# Mutating a minibinder against a Nudix hydrolase domain

The target was a Nudix hydrolase domain-containing protein from Candidatus Uhrbacteria.

Target sequence: MATRREVSSGGIVFKVTKKGVAVAFIRDSVGKWTFPKGHVERGETIERTARREVREETALKNLRLVRKLGKITITFEDRHVRKGDTVVKDIHYFLFEAPPNARVKRLVPMESGEQIQAARWVGLKETNQLSAYEDMEIIVEKAVLLIARQVRKRHKKNPFS

Starting minibinder: EEEETEEEEEKVKKFFKKIKKRMKEIRKTKDPKEKEKLIRKLVKSQFKFAQKQPKGSAKSELQKKLMKSLKKFFEKEGSEDGLDLVFLSELLLK

Computed backbone of the complex, before any changes:
């Protein structure tokens, strides 16, 4: 009955196209829509982890860091390293911008019975409703407002029609 | 189509009245922490409202008045999040 701490990092990615703003989502192993994340590896910064996990789960690369969004903390029972221990995990999130022509890789089902996570671009209007996890609500709200700020500041200097 | 336009305008009128009441409450609030809390609630409420509006709502004169009122309010209150919200709302209403 010991407590162990883990650190993970992930990314919310947007792009700005002629059709509007889109946000990248993945479908996780339990079928819920959320964002890429994973464990911080030895020698890795939390930003580098976020970039790696986004690339691994969506194939997105050439990302511009906009801002660190913050972290959430979750607690669960360990099933792998020390069964029965409490795990307290901090998950850091970053906001990245992808090129306007960026595409996400669609995940496919495996014959083993495992579901491969799906990735898709989602319009800004649908982002809060699609995000399945309640503890992500604050992070997603912050992301949406920062995306709006990014677009607003570009509109002032070089307005898109 | 005109029937749906009238229904949508009535929803905007009701929401605008609610927002005006909240703006008045915020202006009277002197505690900075409580004021910030109320501003965050207003931002959240407007965001949810904008998400539900049909595309092309930006053409509505009532929506334009609402956006102008919110922009003036957030400029006066010095709320950068509020200004980002107004821009976001205008984008969503297009």

All structures and binding effects here are computed estimates that await experimental confirmation.

## Round 1: Asp84 to Ile

With Asp84 to Ile built in, the binder was predicted to be a looser partner. Asp84, on its fourth helix, had rested against the target's Arg149 and formed salt bridges with Arg149 and Arg152. Isoleucine removed the charge and added branched bulk, either of which could have hurt, and no reliable bound arrangement emerged. The starting design remained the incumbent.

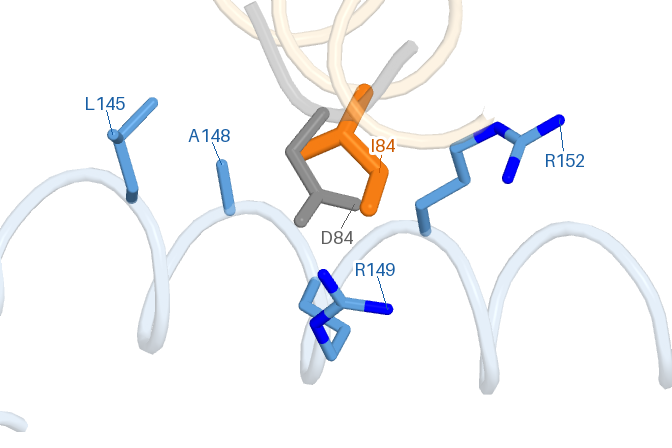
Asp84 to Ile, with the old side chain gray, the new one orange, and target residues Leu145, Ala148, Arg149 and Arg152 blue. Dashes in these pictures mark polar contacts in a single prediction; a bond that most other predictions lack is treated as absent in the text.

## Round 2: Lys55 to Tyr

Lys55 to Tyr came out roughly on par with the incumbent in predicted binding. This binder loop residue had only grazed the target's Lys125. Tyrosine settled against it, and the binder's Leu92 gained contact with target Leu124, but the extra packing brought no clear benefit and the mutation was dropped.

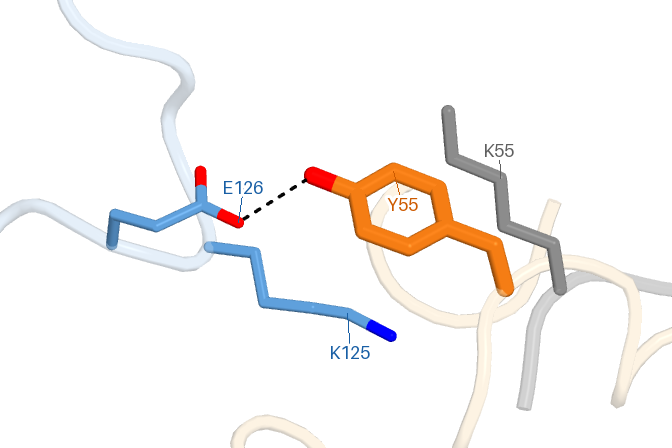
Lys55 to Tyr beside the target's Lys125 and Glu126.

## Round 3: Lys55 to Val

Assessed for binding, the Lys55 to Val variant was expected to hold about as strongly as the incumbent. Valine, like lysine, merely brushed the target's Lys125. With three quite different side chains faring alike, this position seemed peripheral, and lysine stayed.

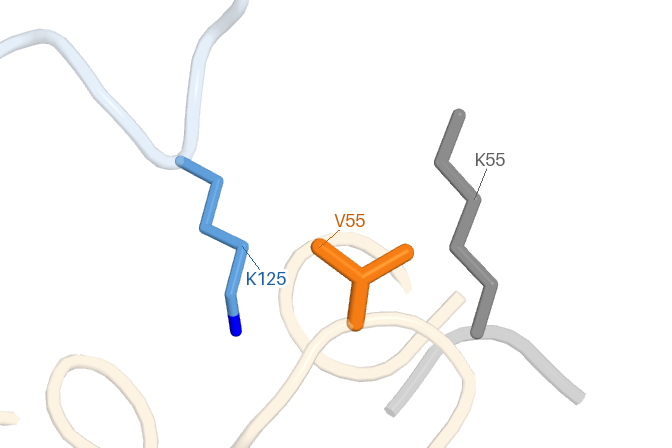
Lys55 to Val near the target's Lys125.

## Round 4: Asp84 to Ala

In predicted binding, the Asp84 to Ala variant was improved, and it became the incumbent. Alanine gave up the salt bridges to the target's Arg149 and Arg152 and nestled against Ala148 and Arg149. The binder's Leu83 and Leu85 now reached target Arg152 and Leu145, respectively, although its Phe47 lost target Asn128 and its Leu88 lost target Val144.

A small, helix-friendly residue probably let the helices fit more snugly. Since the charge proved dispensable, isoleucine's trouble was more likely its shape.

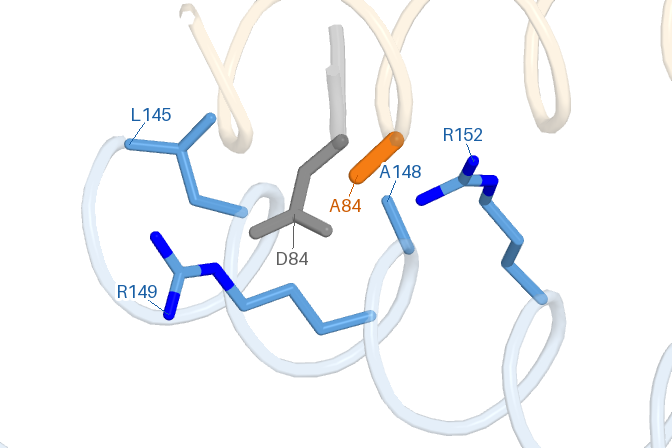
Asp84 to Ala among the target's Leu145, Ala148, Arg149 and Arg152.

## Round 5: Leu83 to Ile

In the presence of Leu83 to Ile, modelled binding appeared essentially unaffected. Both isomers lay against the target's Arg152 from the binder's fourth helix, so moving the side chain's branch preserved the contact. Leucine was retained.

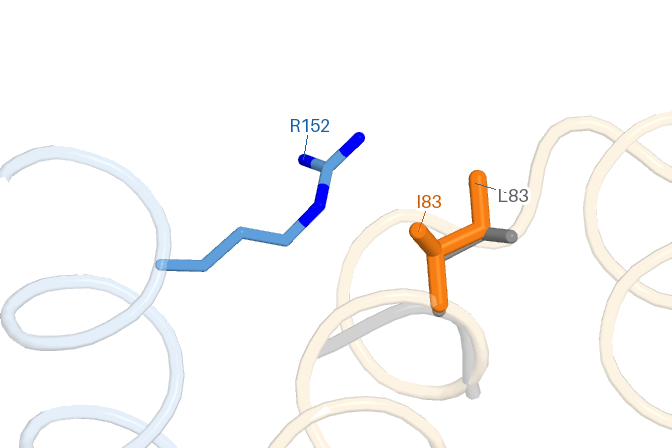
Leu83 to Ile next to the target's Arg152.

## Round 6: Ala84 to Met

Engineering in Ala84 to Met made the binder a far looser predicted partner. Where alanine had fitted against the target's Ala148 and Arg149, methionine left no convincing complex. Even a flexible, unbranched chain was apparently too large here, and the incumbent kept alanine.

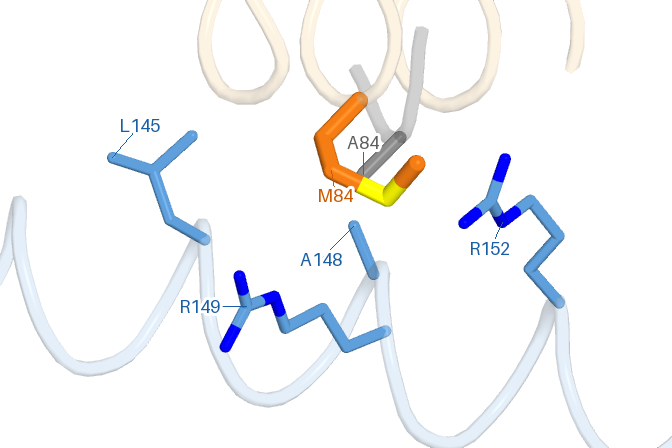
Ala84 to Met with the target's Leu145, Ala148, Arg149 and Arg152.

## Round 7: Leu85 to Lys

For Leu85 to Lys, the computed outcome was a much looser binder, which was discarded. Leu85, on the fourth helix, had made a hydrophobic contact with the target's Leu145, whereas the lysine variant could not be placed with confidence. Pressing a charge against that nonpolar surface was probably costly.

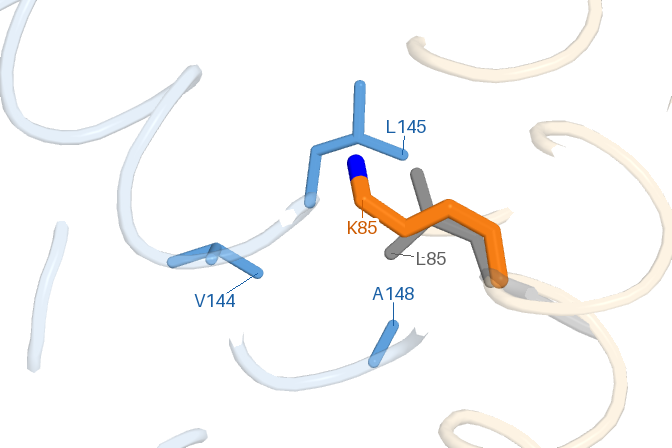
Leu85 to Lys beside the target's Val144, Leu145 and Ala148.

## Round 8: Ala50 to Gly

The Ala50 to Gly variant was predicted to bind far less strongly than the incumbent and was set aside. The backbone of Ala50, in the binder's second helix, had hydrogen-bonded to the target's Lys125, but glycine held no lasting contact. The binder's Gln51 also lost its hydrogen bond to the backbone of target Leu124, and its Asp81 left target Leu145. Glycine can make the same backbone bonds as alanine, so its flexibility may have unsettled the helix.

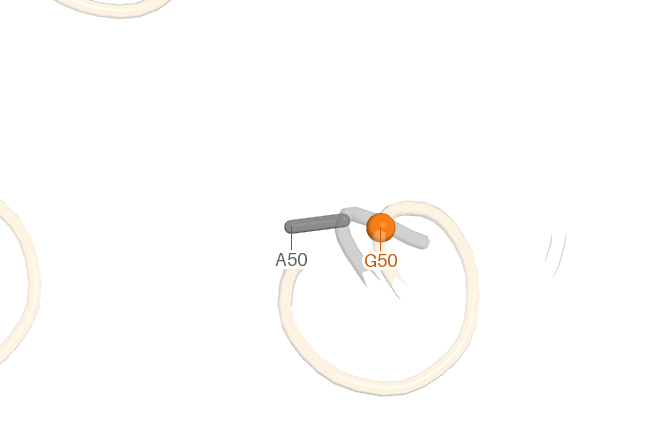
Ala50 to Gly, with the old binder overlaid on the new pose and no target residue near enough to draw.

## Round 9: Phe87 to Tyr

Binding-wise, Phe87 to Tyr was a predicted improvement and joined Ala84 in the incumbent. This fourth-helix ring still lay against the target's Val151, Arg152 and His155, and now also hydrogen-bonded to His155. The added hydroxyl plausibly explained the gain, even though the binder's Gln51 lost a hydrogen bond to target Asn128.

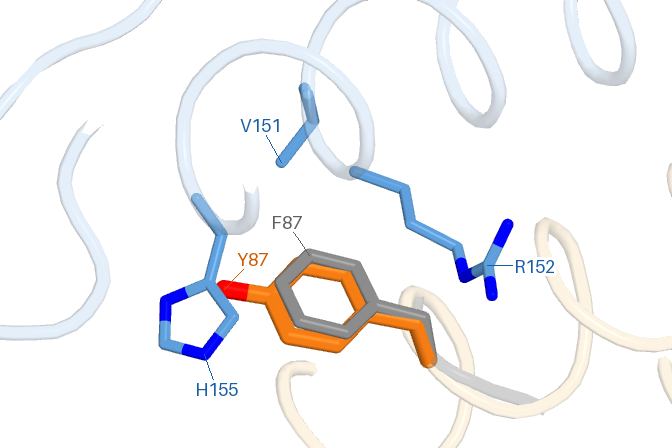
Phe87 to Tyr with the target's Val151, Arg152 and His155.

## Round 10: Leu83 to Ile, alongside Tyr87

With Leu83 to Ile in this new background, computed binding appeared diminished, so leucine stayed. Either residue touched the target's Arg152, and the contacts did not explain why a previously neutral mutation now hurt.

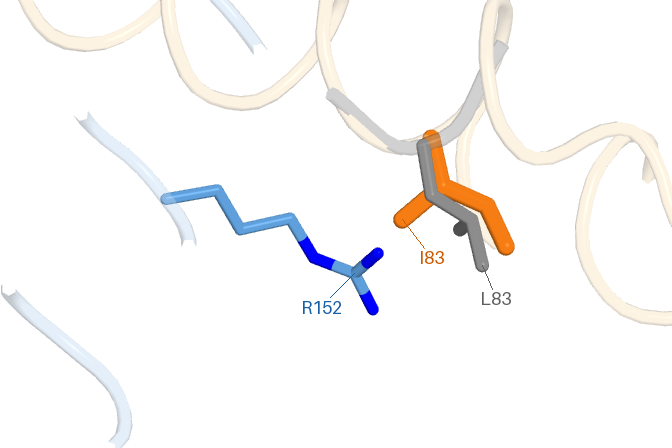
Leu83 to Ile beside the target's Arg152.

## Round 11: Glu80 to Asp

Once Glu80 to Asp was introduced, the target was expected to find the binder a far looser partner. Glu80, on the binder's fourth helix, had formed a salt bridge with target Arg152, while aspartate made no stable contact, presumably because it was a carbon too short.

The binder's Lys44 also lost its packing against target Glu141. New contacts from binder Gln51 to target Asn128 and binder Ala84 to target Arg152 did not compensate, and glutamate was kept.

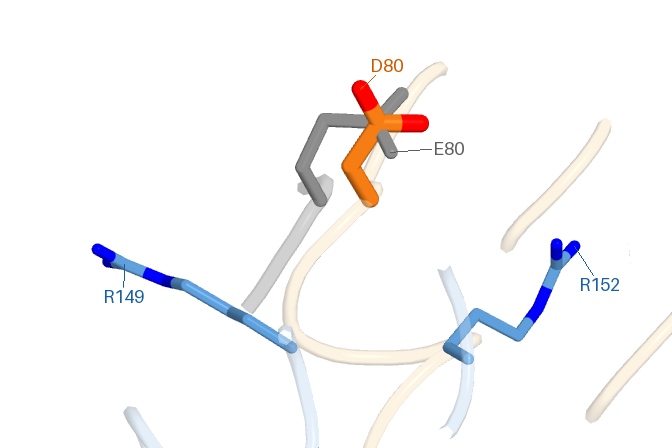
Glu80 to Asp near the target's Arg149 and Arg152.

## Round 12: Asp81 to Lys

The prediction for Asp81 to Lys was a much looser binder, leaving the incumbent in place. Asp81 had touched the target's Leu145 and paired with its Arg149. Lysine sustained neither contact, probably because the arginine repelled it.

The binder's second helix also lost its salt bridge to target Glu141 and the hydrogen bonds from Ala50 and Gln51 to target Lys125 and Leu124. Its Val43 and Phe47 picked up target Leu145 and Asn128, suggesting a shifted fit.

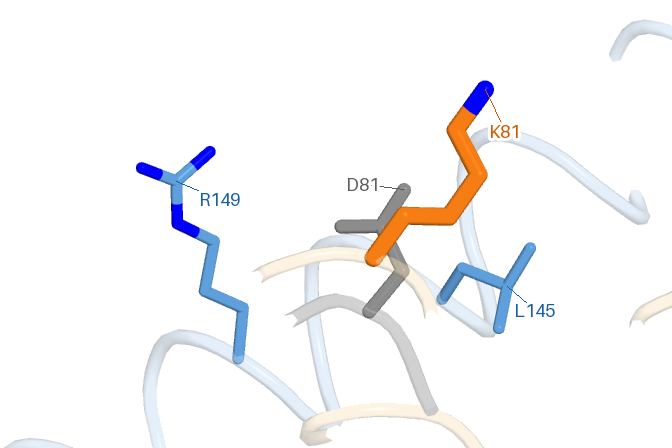
Asp81 to Lys beside the target's Leu145 and Arg149.

## Round 13: Lys48 to Pro

When assessed, the Lys48 to Pro variant was computed to bind far less strongly and was not kept. Lys48 had only skimmed the target's Asn128 and Glu137, yet proline left no trustworthy binding pose. Lacking a backbone amide hydrogen, proline likely disrupted the binder's second helix.

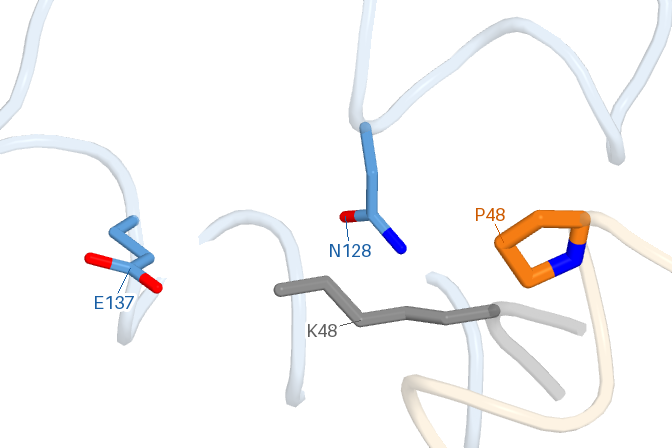
Lys48 to Pro near the target's Asn128 and Glu137.

## Round 14: Leu88 to Ala

In modelled binding, the Leu88 to Ala variant was severely impaired. Leu88 had reached from the fourth helix to the target's Leu124 and Ala148, and with alanine no dependable complex was found. Trimming the side chain probably left a gap in the hydrophobic interface. Leucine remained.

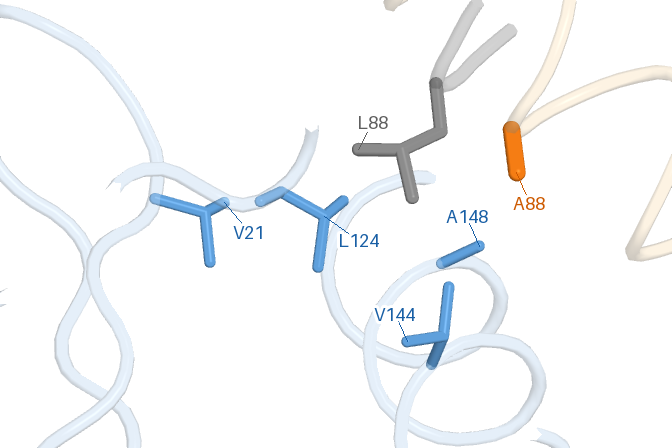
Leu88 to Ala among the target's Val21, Leu124, Val144 and Ala148.

## Round 15: Phe47 to Val

In the presence of Phe47 to Val, predicted binding appeared greatly diminished, and the incumbent stood. The second-helix ring had leaned on the target's Val144, which the smaller valine apparently could not reach. The binder's Ala50 and Gln51 lost their hydrogen bonds to target Lys125 and Leu124, and its Leu85 lost target Ala148. A new backbone hydrogen bond from binder Leu92 to target Lys125 was not enough.

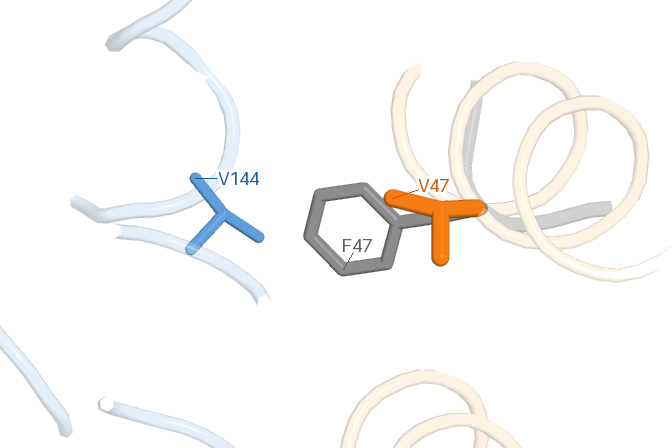
Phe47 to Val next to the target's Val144.

## Round 16: Leu85 to Met

With Leu85 to Met engineered in, the binder was predicted to be a tighter partner and became the incumbent. Methionine kept leucine's contacts with the target's Leu145 and Ala148 and added Val144. Its longer, flexible chain seemed to cover more of this nonpolar patch without the charge that lysine had brought.

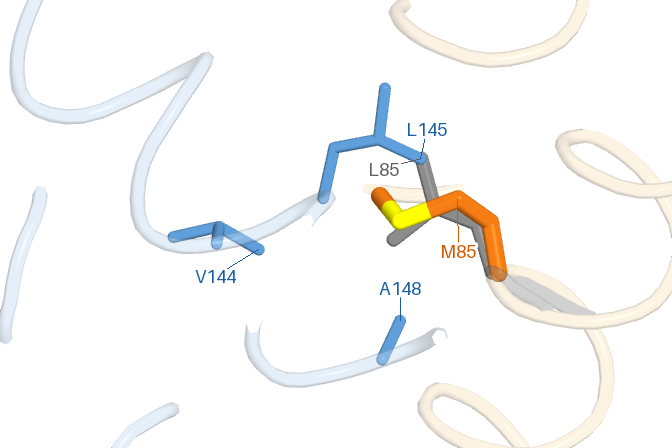
Leu85 to Met with the target's Val144, Leu145 and Ala148.

## The final design: Asp84 to Ala, Leu85 to Met and Phe87 to Tyr

The best design overall carried these three mutations. Its interface was modelled with confidence, and its predicted binding was far better than the starting design's.

Final sequence: EEEETEEEEEKVKKFFKKIKKRMKEIRKTKDPKEKEKLIRKLVKSQFKFAQKQPKGSAKSELQKKLMKSLKKFFEKEGSEDGLAMVYLSELLLK

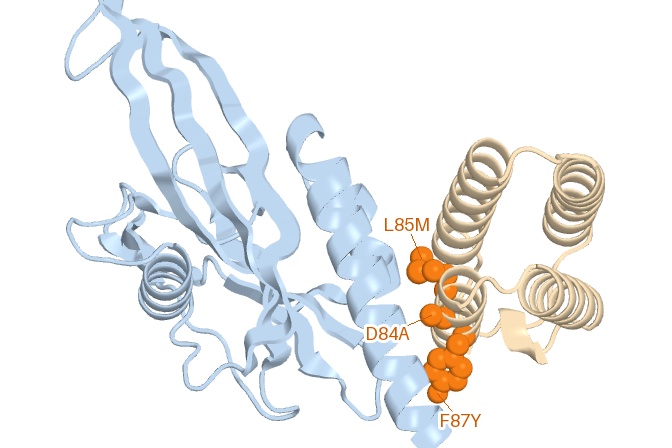
The final complex, with the target pale blue, the binder pale orange, and the side chains that differ from the start as orange spheres.

## What this target wants from a binder

The predictions favored a close, nonpolar fit against the target's Leu124, Val144, Leu145 and Ala148. On the binder, that meant a small residue at 84, a long hydrophobic one at 85, and the bulk of Phe47 and Leu88. Tyr87 added a ring that could also hydrogen-bond to target His155.

Around that core, they favored complementary charges: binder Glu80 and Asp81 paired with target Arg152 and Arg149, while binder Lys44 and Lys48 faced the acidic patch of target Glu137 and Glu141. Backbone hydrogen bonds from binder Ala50, Gln51 and Gln53 held target Lys125.

Binder position 55 was tolerant, but the predictions argued against bulk at 84, positive charge at 81 or 85, shorter side chains at 47, 80 or 88, isoleucine at 83 alongside Tyr87, and helix-weakening proline at 48 or glycine at 50.